# Fitting a nanobody to a bacterial HNH endonuclease

A lone glutamate stands out among the histidines, cysteines and small residues of one surface patch on a bacterial HNH endonuclease, the target of this 115-residue nanobody. All structures and changes in binding described here come from a computer model's assessment of predicted complexes, and none has been measured.

Target sequence: MPIESLPTFTKPARQRWESIPADTRKRLLSNVWCGHCRHETAITHFSGAIKGGDLLLVGQCTACHGDVARVIEGS

Starting nanobody: QVQLVESGGGLVQAGGSLRLSCAASGFTDSTSNMAWYRQAPGKEREWVAAINIRNGNAKYADSVKGRFTISRDNAKNTVYLQMNSLKPEDTAVYYCYVHDGGSYWGQGTQVTVSA

Backbone model:
Amino acid sequence: MPIESLPTFTKPARQRWESIPADTRKRLLSNVWCGHCRHETAITHFSGAIKGGDLLLVGQCTACHGDVARVIEGS
Amino acid sequence: QVQLVESGGGLVQAGGSLRLSCAASGFTDSTSNMAWYRQAPGKEREWVAAINIRNGNAKYADSVKGRFTISRDNAKNTVYLQMNSLKPEDTAVYYCYVHDGGSYWGQGTQVTVSA
């Protein structure tokens, strides 16, 4: 096993994510749809990648630990 | 306004058992899951277990499967965490959690497992 930390974001996704204001990032992490809970939830342990020009966050629902994802459109 | 109050923590020897309670109030009909998290000194807060309060389905972190059982008493709006076969590495502050229009945490209850 490598000793170095595991990457959670691709470089382009990290750049896009870090360009978003901190208050906006907090909102984006807290209003993610969870199909298991059937309501909005917060996302945790998430990774990021660019898909089709959009930022895709993939992680887990804080309430039920089920898989959730969020697309953040490019402008 | 959502309020969560944990109780039942304490000092116990390894191999022992504790039952934690989380009394909940003030959440809307949209809340479907309640969870337990724990945080040991110097470590990140980690998910332990969750229960769907509407249908009773439960999920557990691998580190506690087979030892911990989450359950509910909807008449009392209370969720329990039965912790058996406790290990020193289970030592942590245990928090009840719900997402109901925002994240809500209890104040926490200390569990200390001595060798």

Residues are numbered sequentially along each chain, without an antibody numbering scheme. The glutamate is target E40, in a strand between H39 and T41. Nearby target loops carry H36, C37 and the stretch from T62 to C64.

Each trial makes substitutions in the incumbent, the best nanobody so far, and is compared with it. Substitutions are carried forward only when the variant becomes the new incumbent.

## Trial 1

N to R at position 52, in CDR2, is predicted to be harmful. Binder N52 has no steady contact with the target, and with the longer, positively charged arginine the model finds no reliable docking arrangement. The contacts do not explain the loss.

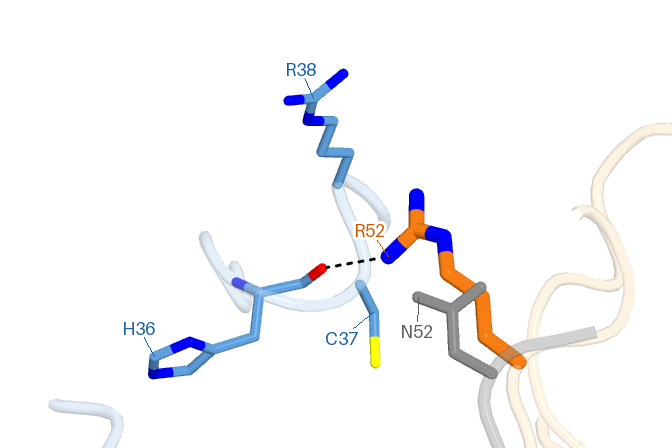
N to R at position 52 near target H36, C37 and R38, with the old side chain gray, the new one orange and target residues blue. Throughout, dashed lines are the polar contacts of just the one model drawn; only those that persist from model to model count as bonds in the text.

## Trial 2

S to W at position 32 and A to I at position 50 give a variant that is inferior by the score. In CDR1, binder S32 hydrogen-bonds to target H39 and the backbone of C37, while A50 in CDR2 grazes target A63 and C64. The variant cannot be placed with confidence. Both replacements add bulk, so crowding at either position is plausible.

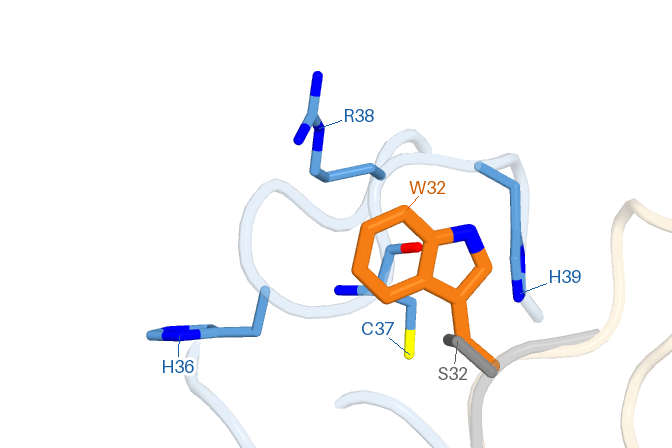
S to W at position 32, overlaid on the earlier pose beside target C37 and H39.

## Trial 3

Combining S to G at position 32 with N to D at position 33 is predicted to diminish binding. Binder N33, also in CDR1, rests against target C37, A63 and C64. Aspartate would bring a charge to that largely nonpolar surface, while glycine removes the serine hydroxyl. Either could explain why no dependable complex emerges.

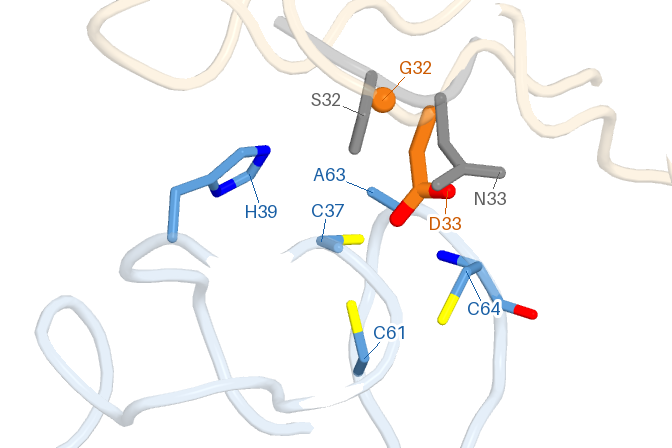
S to G at position 32 and N to D at position 33, overlaid on the earlier pose near target C37, H39 and C64.

## Trial 4

With S to G at position 32 and Y to L at position 97, the nanobody is less likely to bind, by the model. Binder Y97 in CDR3 hydrogen-bonds to target T62 and lies against T62 and A63. Leucine keeps hydrophobic character but has neither ring nor hydroxyl. The docking becomes uncertain, though the lost serine may share the blame.

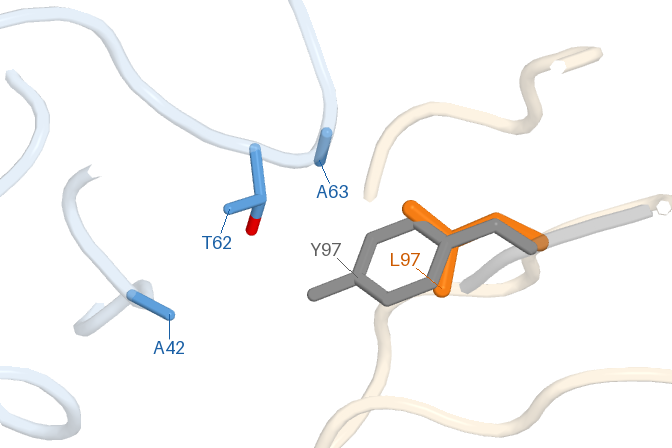
Y to L at position 97, overlaid on the earlier pose near target A42, T62 and A63.

## Trial 5

A to N at position 35, K to E at position 59 and Y to L at position 97 together bring a predicted loss. Binder A35 in CDR1 only brushes target T62 and A63, and K59 in CDR2 hydrogen-bonds to the backbone of target C64. Glutamate cannot donate such a bond, and asparagine may be too large at 35. With the tyrosine also gone and no convincing complex to inspect, the causes cannot be separated.

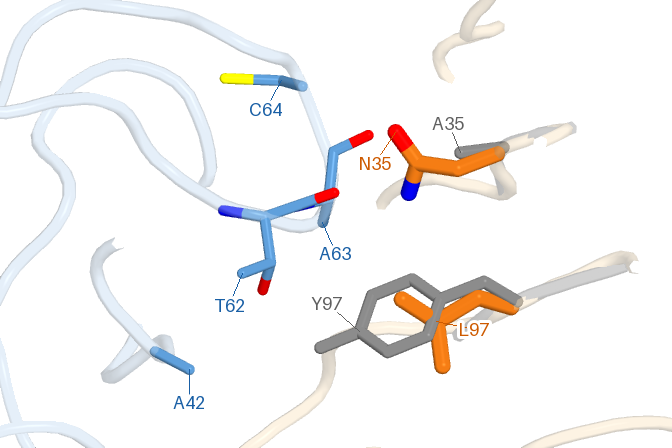
A to N at position 35 and Y to L at position 97, overlaid on the earlier pose near target T62, A63 and C64.

## Trial 6

The set of S to A at position 32, A to G at position 50 and Y to L at position 97 is predicted to be harmful. Each side chain shrinks, and the hydroxyls that bond to target C37, H39 and T62 disappear. The model settles on no clear binding mode, perhaps because too little remains to orient the nanobody.

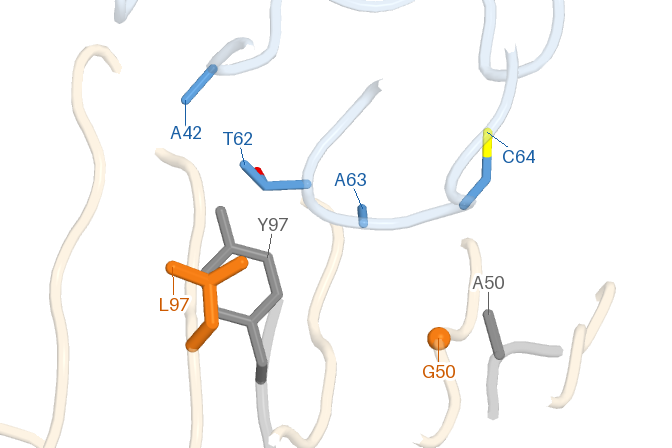
A to G at position 50 and Y to L at position 97, with target T62, A63 and C64.

## Trial 7

S to V at position 32, N to Y at position 33 and K to V at position 59 are jointly inferior by the score. The valines cannot reproduce the side-chain hydrogen bonds to target C37, H39 and C64. Tyrosine may also overfill the space against target C37, A63 and C64. No trustworthy pose is available to distinguish these possibilities.

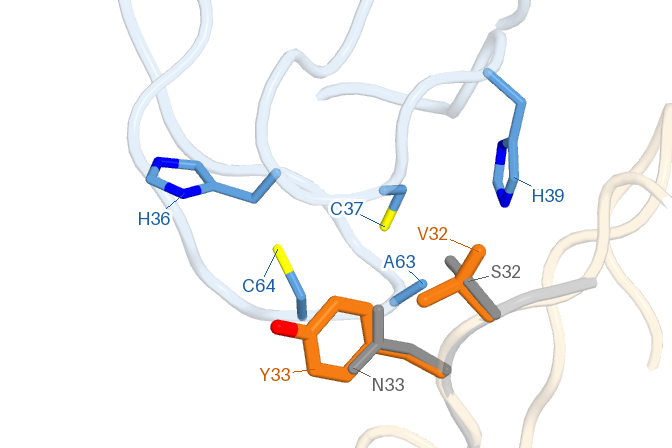
S to V at position 32 and N to Y at position 33, overlaid on the earlier pose near target C37, H39 and A63.

## Trial 8

Pairing S to V at position 32 with Y to H at position 97 is predicted to diminish binding. Histidine retains a ring and can form hydrogen bonds, but it is shorter than tyrosine and may not reach target T62 in the same way. Valine again removes the hydroxyl facing target H39, and the placement is left unresolved.

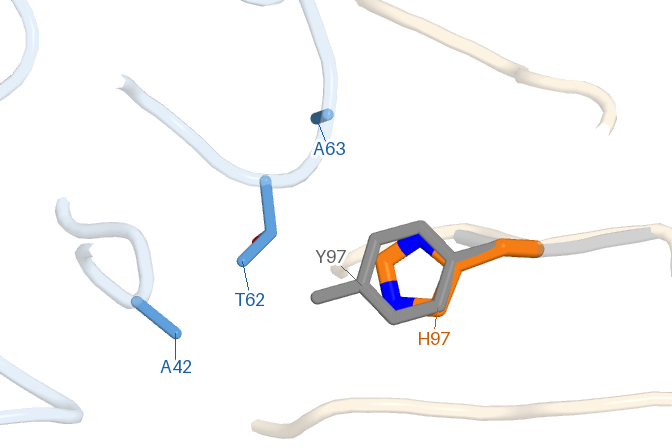
Y to H at position 97, overlaid on the earlier pose beside target T62 and A63.

## Trial 9

T to H at position 31 and S to I at position 32 amount to a predicted loss. Binder T31 in CDR1 makes only glancing contact with target H39, so it has little to give up. Isoleucine offers no polar group to replace the neighboring serine's bonds. That may be why the variant docks unconvincingly, although the added histidine could also interfere.

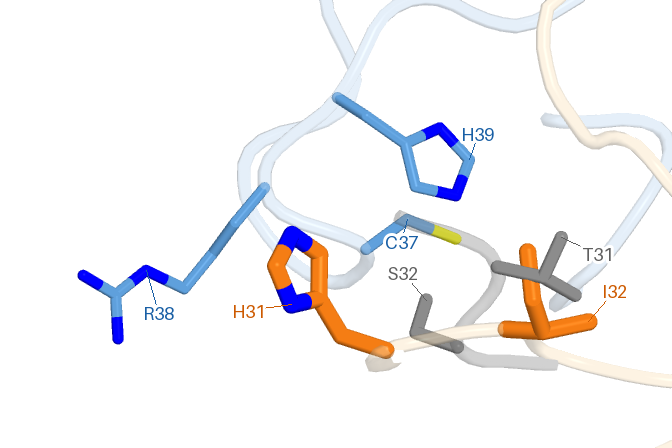
T to H at position 31 and S to I at position 32, overlaid on the earlier pose near target C37, R38 and H39.

## Trial 10

S to R at position 32, K to R at position 59 and G to H at position 101 are together predicted to boost binding. This variant becomes the incumbent.

Binder R32 gives up the serine's bond to target C37, but hydrogen-bonds to H39 and lies against it. It also reaches target E40, forming a salt bridge and a hydrogen bond to its backbone. Binder R59 keeps the bond to the target C64 backbone and adds packing there. In CDR3, where glycine had no steady contact, binder H101 hydrogen-bonds to target E40 and rests against it.

Neighboring contacts shift too. Binder N33 gains a backbone hydrogen bond to target H39 but leaves A63 and C64. Binder R54 bonds to the target C37 backbone, while binder H99 loses its bond to the E40 backbone. Supplying the glutamate with positive and polar partners is a plausible source of the gain, but no substitution can be credited alone.

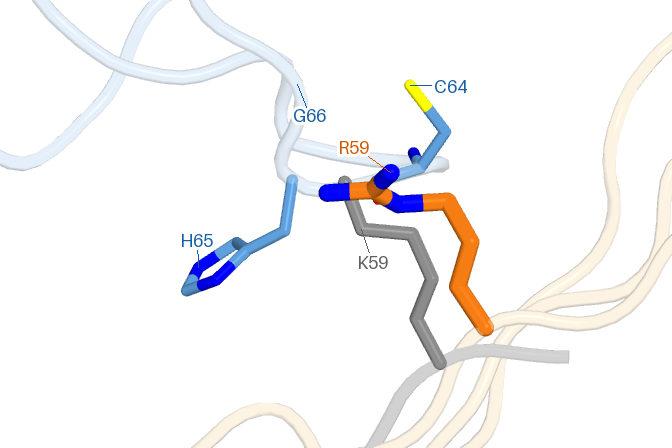
K to R at position 59, with target C64, H65 and G66.

## Trial 11

H to V at position 99 and D to L at position 100, both in CDR3, produce a large predicted loss. Binder H99 hydrogen-bonds to the backbone of target S30 and nestles against S30, E40, T41 and A42. Binder D100 sits near the like charge of target E40, so removing it might seem attractive. The variant has no credible pose, however, and losing the histidine may outweigh any relief from repulsion.

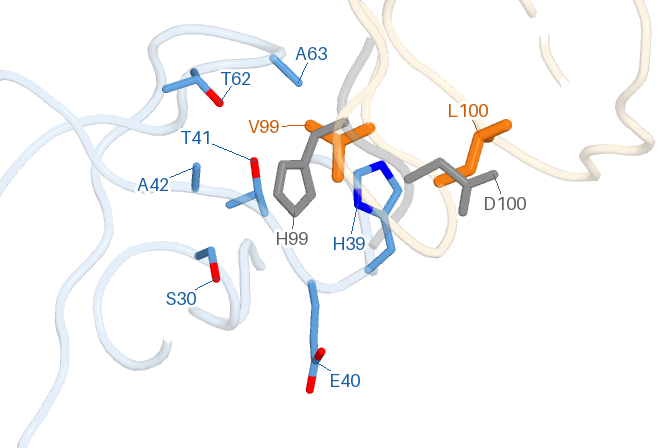
H to V at position 99 and D to L at position 100, with target S30, E40, T41 and A42.

## Trial 12

N to T at position 33 is predicted to be helpful, and the variant takes over as incumbent. Like the asparagine, binder T33 touches target C37 and bonds through its backbone to H39. It also restores packing against target A63 and C64. Threonine's compact, branched side chain carries a methyl group, which probably suits this cysteine and alanine surface better than an amide does.

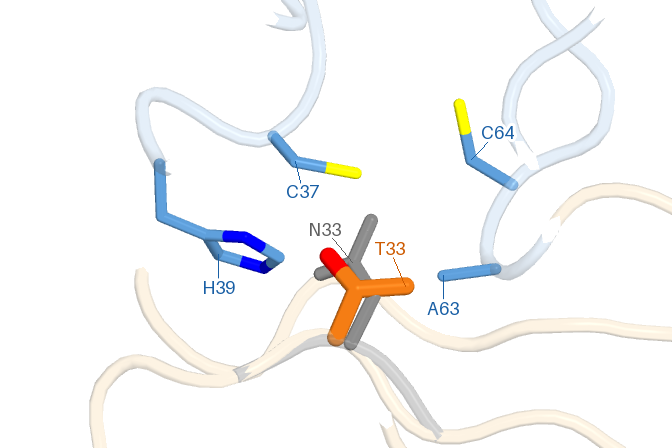
N to T at position 33, with target C37, H39, A63 and C64.

## Trial 13

T to D at position 33 is predicted to diminish binding sharply. The snug fit against target C37, A63 and C64 gives way to a complex the model cannot define. Aspartate resembles the previously tolerated asparagine in size, so the likely problem is the cost of taking a charge out of water and pressing it against neutral residues.

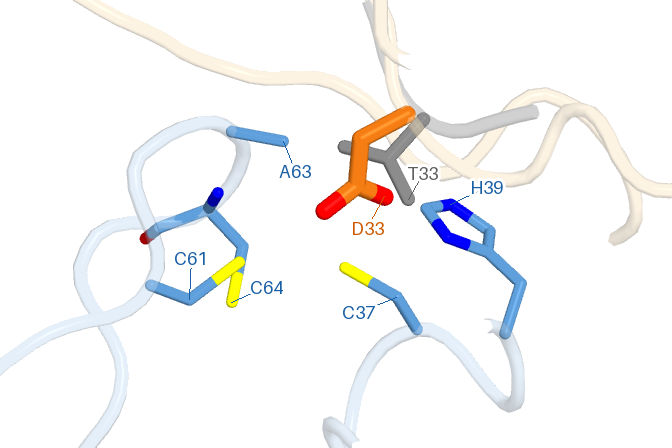
T to D at position 33, overlaid on the earlier pose near target C37, A63 and C64.

## Trial 14

R to N at position 32, R to K at position 59 and S to L at position 103 make the nanobody far less likely to bind, by the model. In the incumbent, the only steady contact of binder R32 is packing against target H39. Asparagine keeps this and adds hydrogen bonds to H39 and the C37 backbone.

Binder K59 preserves the bond to target C64, and L103 in CDR3 skims target A42 as the serine did. Binder H99 trades packing on target S30 for a bond to the E40 backbone. These changes do not readily account for so large a loss.

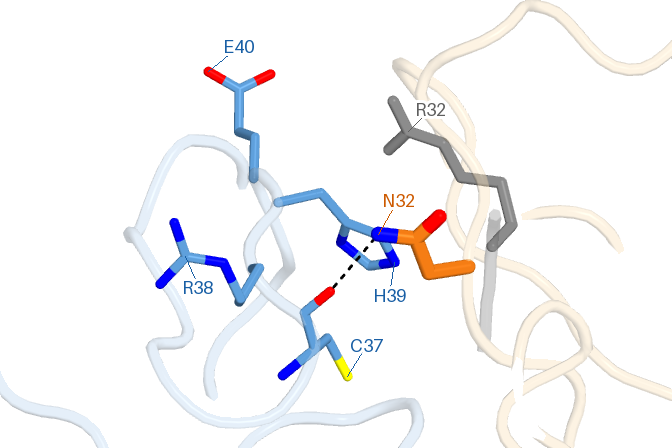
R to N at position 32, with target C37, H39 and E40.

## Trial 15

T to H at position 33 with Y to Q at position 97 is far inferior by the score. Histidine may be too bulky for threonine's place against target C37, A63 and C64. Glutamine can hydrogen-bond but lacks the flat ring that covers target T62 and A63. Both substitutions affect the same target loop, and the docking is no longer reliable.

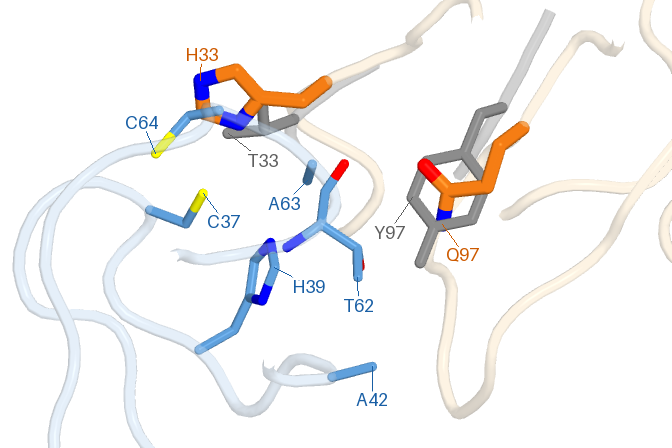
T to H at position 33 and Y to Q at position 97, with target C37, T62, A63 and C64.

## Trial 16

Y to R at position 97 is predicted to be very harmful, leaving no well-defined complex. Here the tyrosine is replaced on its own. Arginine has length and hydrogen-bond donors, but target T62 and A63 offer no countercharge. Tyrosine's combination of a rigid, neutral ring and a hydroxyl appears to matter, consistent with the losses in variants carrying leucine, histidine or glutamine here.

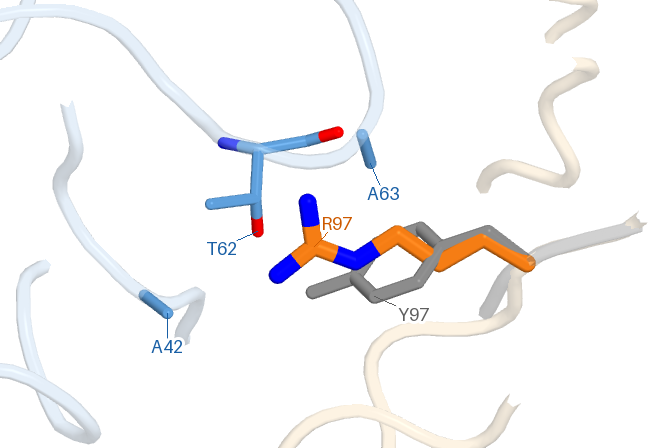
Y to R at position 97, overlaid on the earlier pose near target A42, T62 and A63.

## Trial 17

R to N at position 32, made alone, brings a large predicted loss. Binder N32 again lies against target H39 and hydrogen-bonds to it and to the C37 backbone, while binder T33 loses its backbone bond to H39. This substitution could by itself account for the loss in trial 14. Arginine's reach and positive charge near target E40 may be worth more than the new hydrogen bonds, although the incumbent shows no steady salt bridge there.

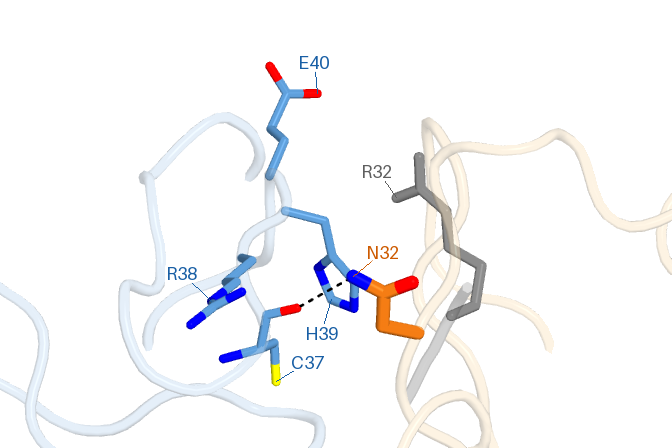
R to N at position 32, with target C37, R38, H39 and E40.

## Trial 18

N to R at position 52 together with N to D at position 55 is superior by the score, giving a new incumbent. Where asparagine scarcely reached target H36, binder R52 hydrogen-bonds to its backbone. Position 55, also in CDR2, has no steady target contact before or after. Binder H101 gains packing against target E40.

The same arginine was predicted to be harmful in trial 1, so its effect seems to depend on context. The intervening substitutions may position CDR2 differently, or binder D55 may offset the added charge. This trial cannot tell which.

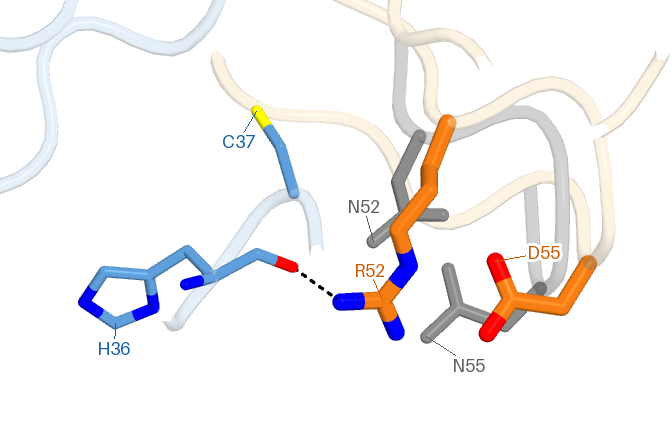
N to R at position 52 and N to D at position 55, with target H36 and C37.

## What the target wants from a binder

The best design is the trial 18 variant, which carries R32, T33, R52, D55, R59 and H101. It is far superior to the starting nanobody by the score, although the model is only moderately confident in its interface.

Final nanobody: QVQLVESGGGLVQAGGSLRLSCAASGFTDSTRTMAWYRQAPGKEREWVAAIRIRDGNARYADSVKGRFTISRDNAKNTVYLQMNSLKPEDTAVYYCYVHDHGSYWGQGTQVTVSA

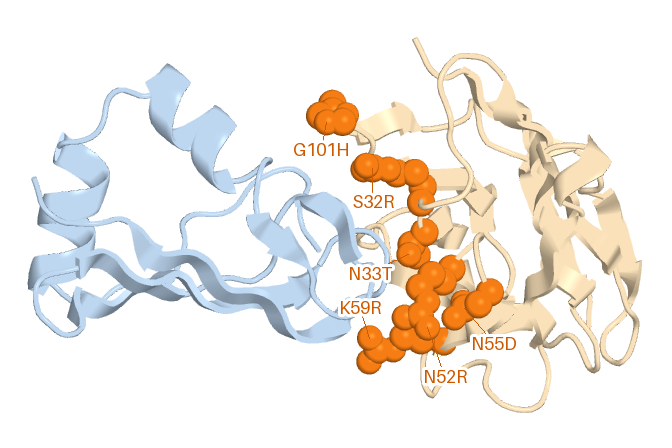
The final complex, with the target pale blue, the binder pale orange and side chains that differ from the start shown as orange spheres.

Around target H39 and E40, the predictions favor positive and polar side chains with enough reach. Binder R32 lies against H39 and, in the final design, forms a salt bridge with E40. Binder H101 also rests on E40, while H99 spans target S30, E40, T41 and A42. Binder D100 remains close to the glutamate's like charge, and its removal was never tested alone.

Against target C37 and T62 to C64, the predictions favor close, uncharged packing. Position 33 suits a small neutral residue, with threonine the best of those tried, and position 97 suits tyrosine. Binder A35 touches target A63. Framework residues Y37 and W47, never varied, bond to the target backbone at T62 and A63 respectively, and W47 also covers C64 and H65. At the edge of the site, binder R52 reaches the target H36 backbone, but is favored only alongside the other changes.

The clearest things to avoid, by the model, are aspartate at binder position 33, arginine in place of Y97, and asparagine in place of R32. Evidence from combined substitutions also argues, less firmly, against large rings at 33, hydrophobic residues at 32 and the loss of H99.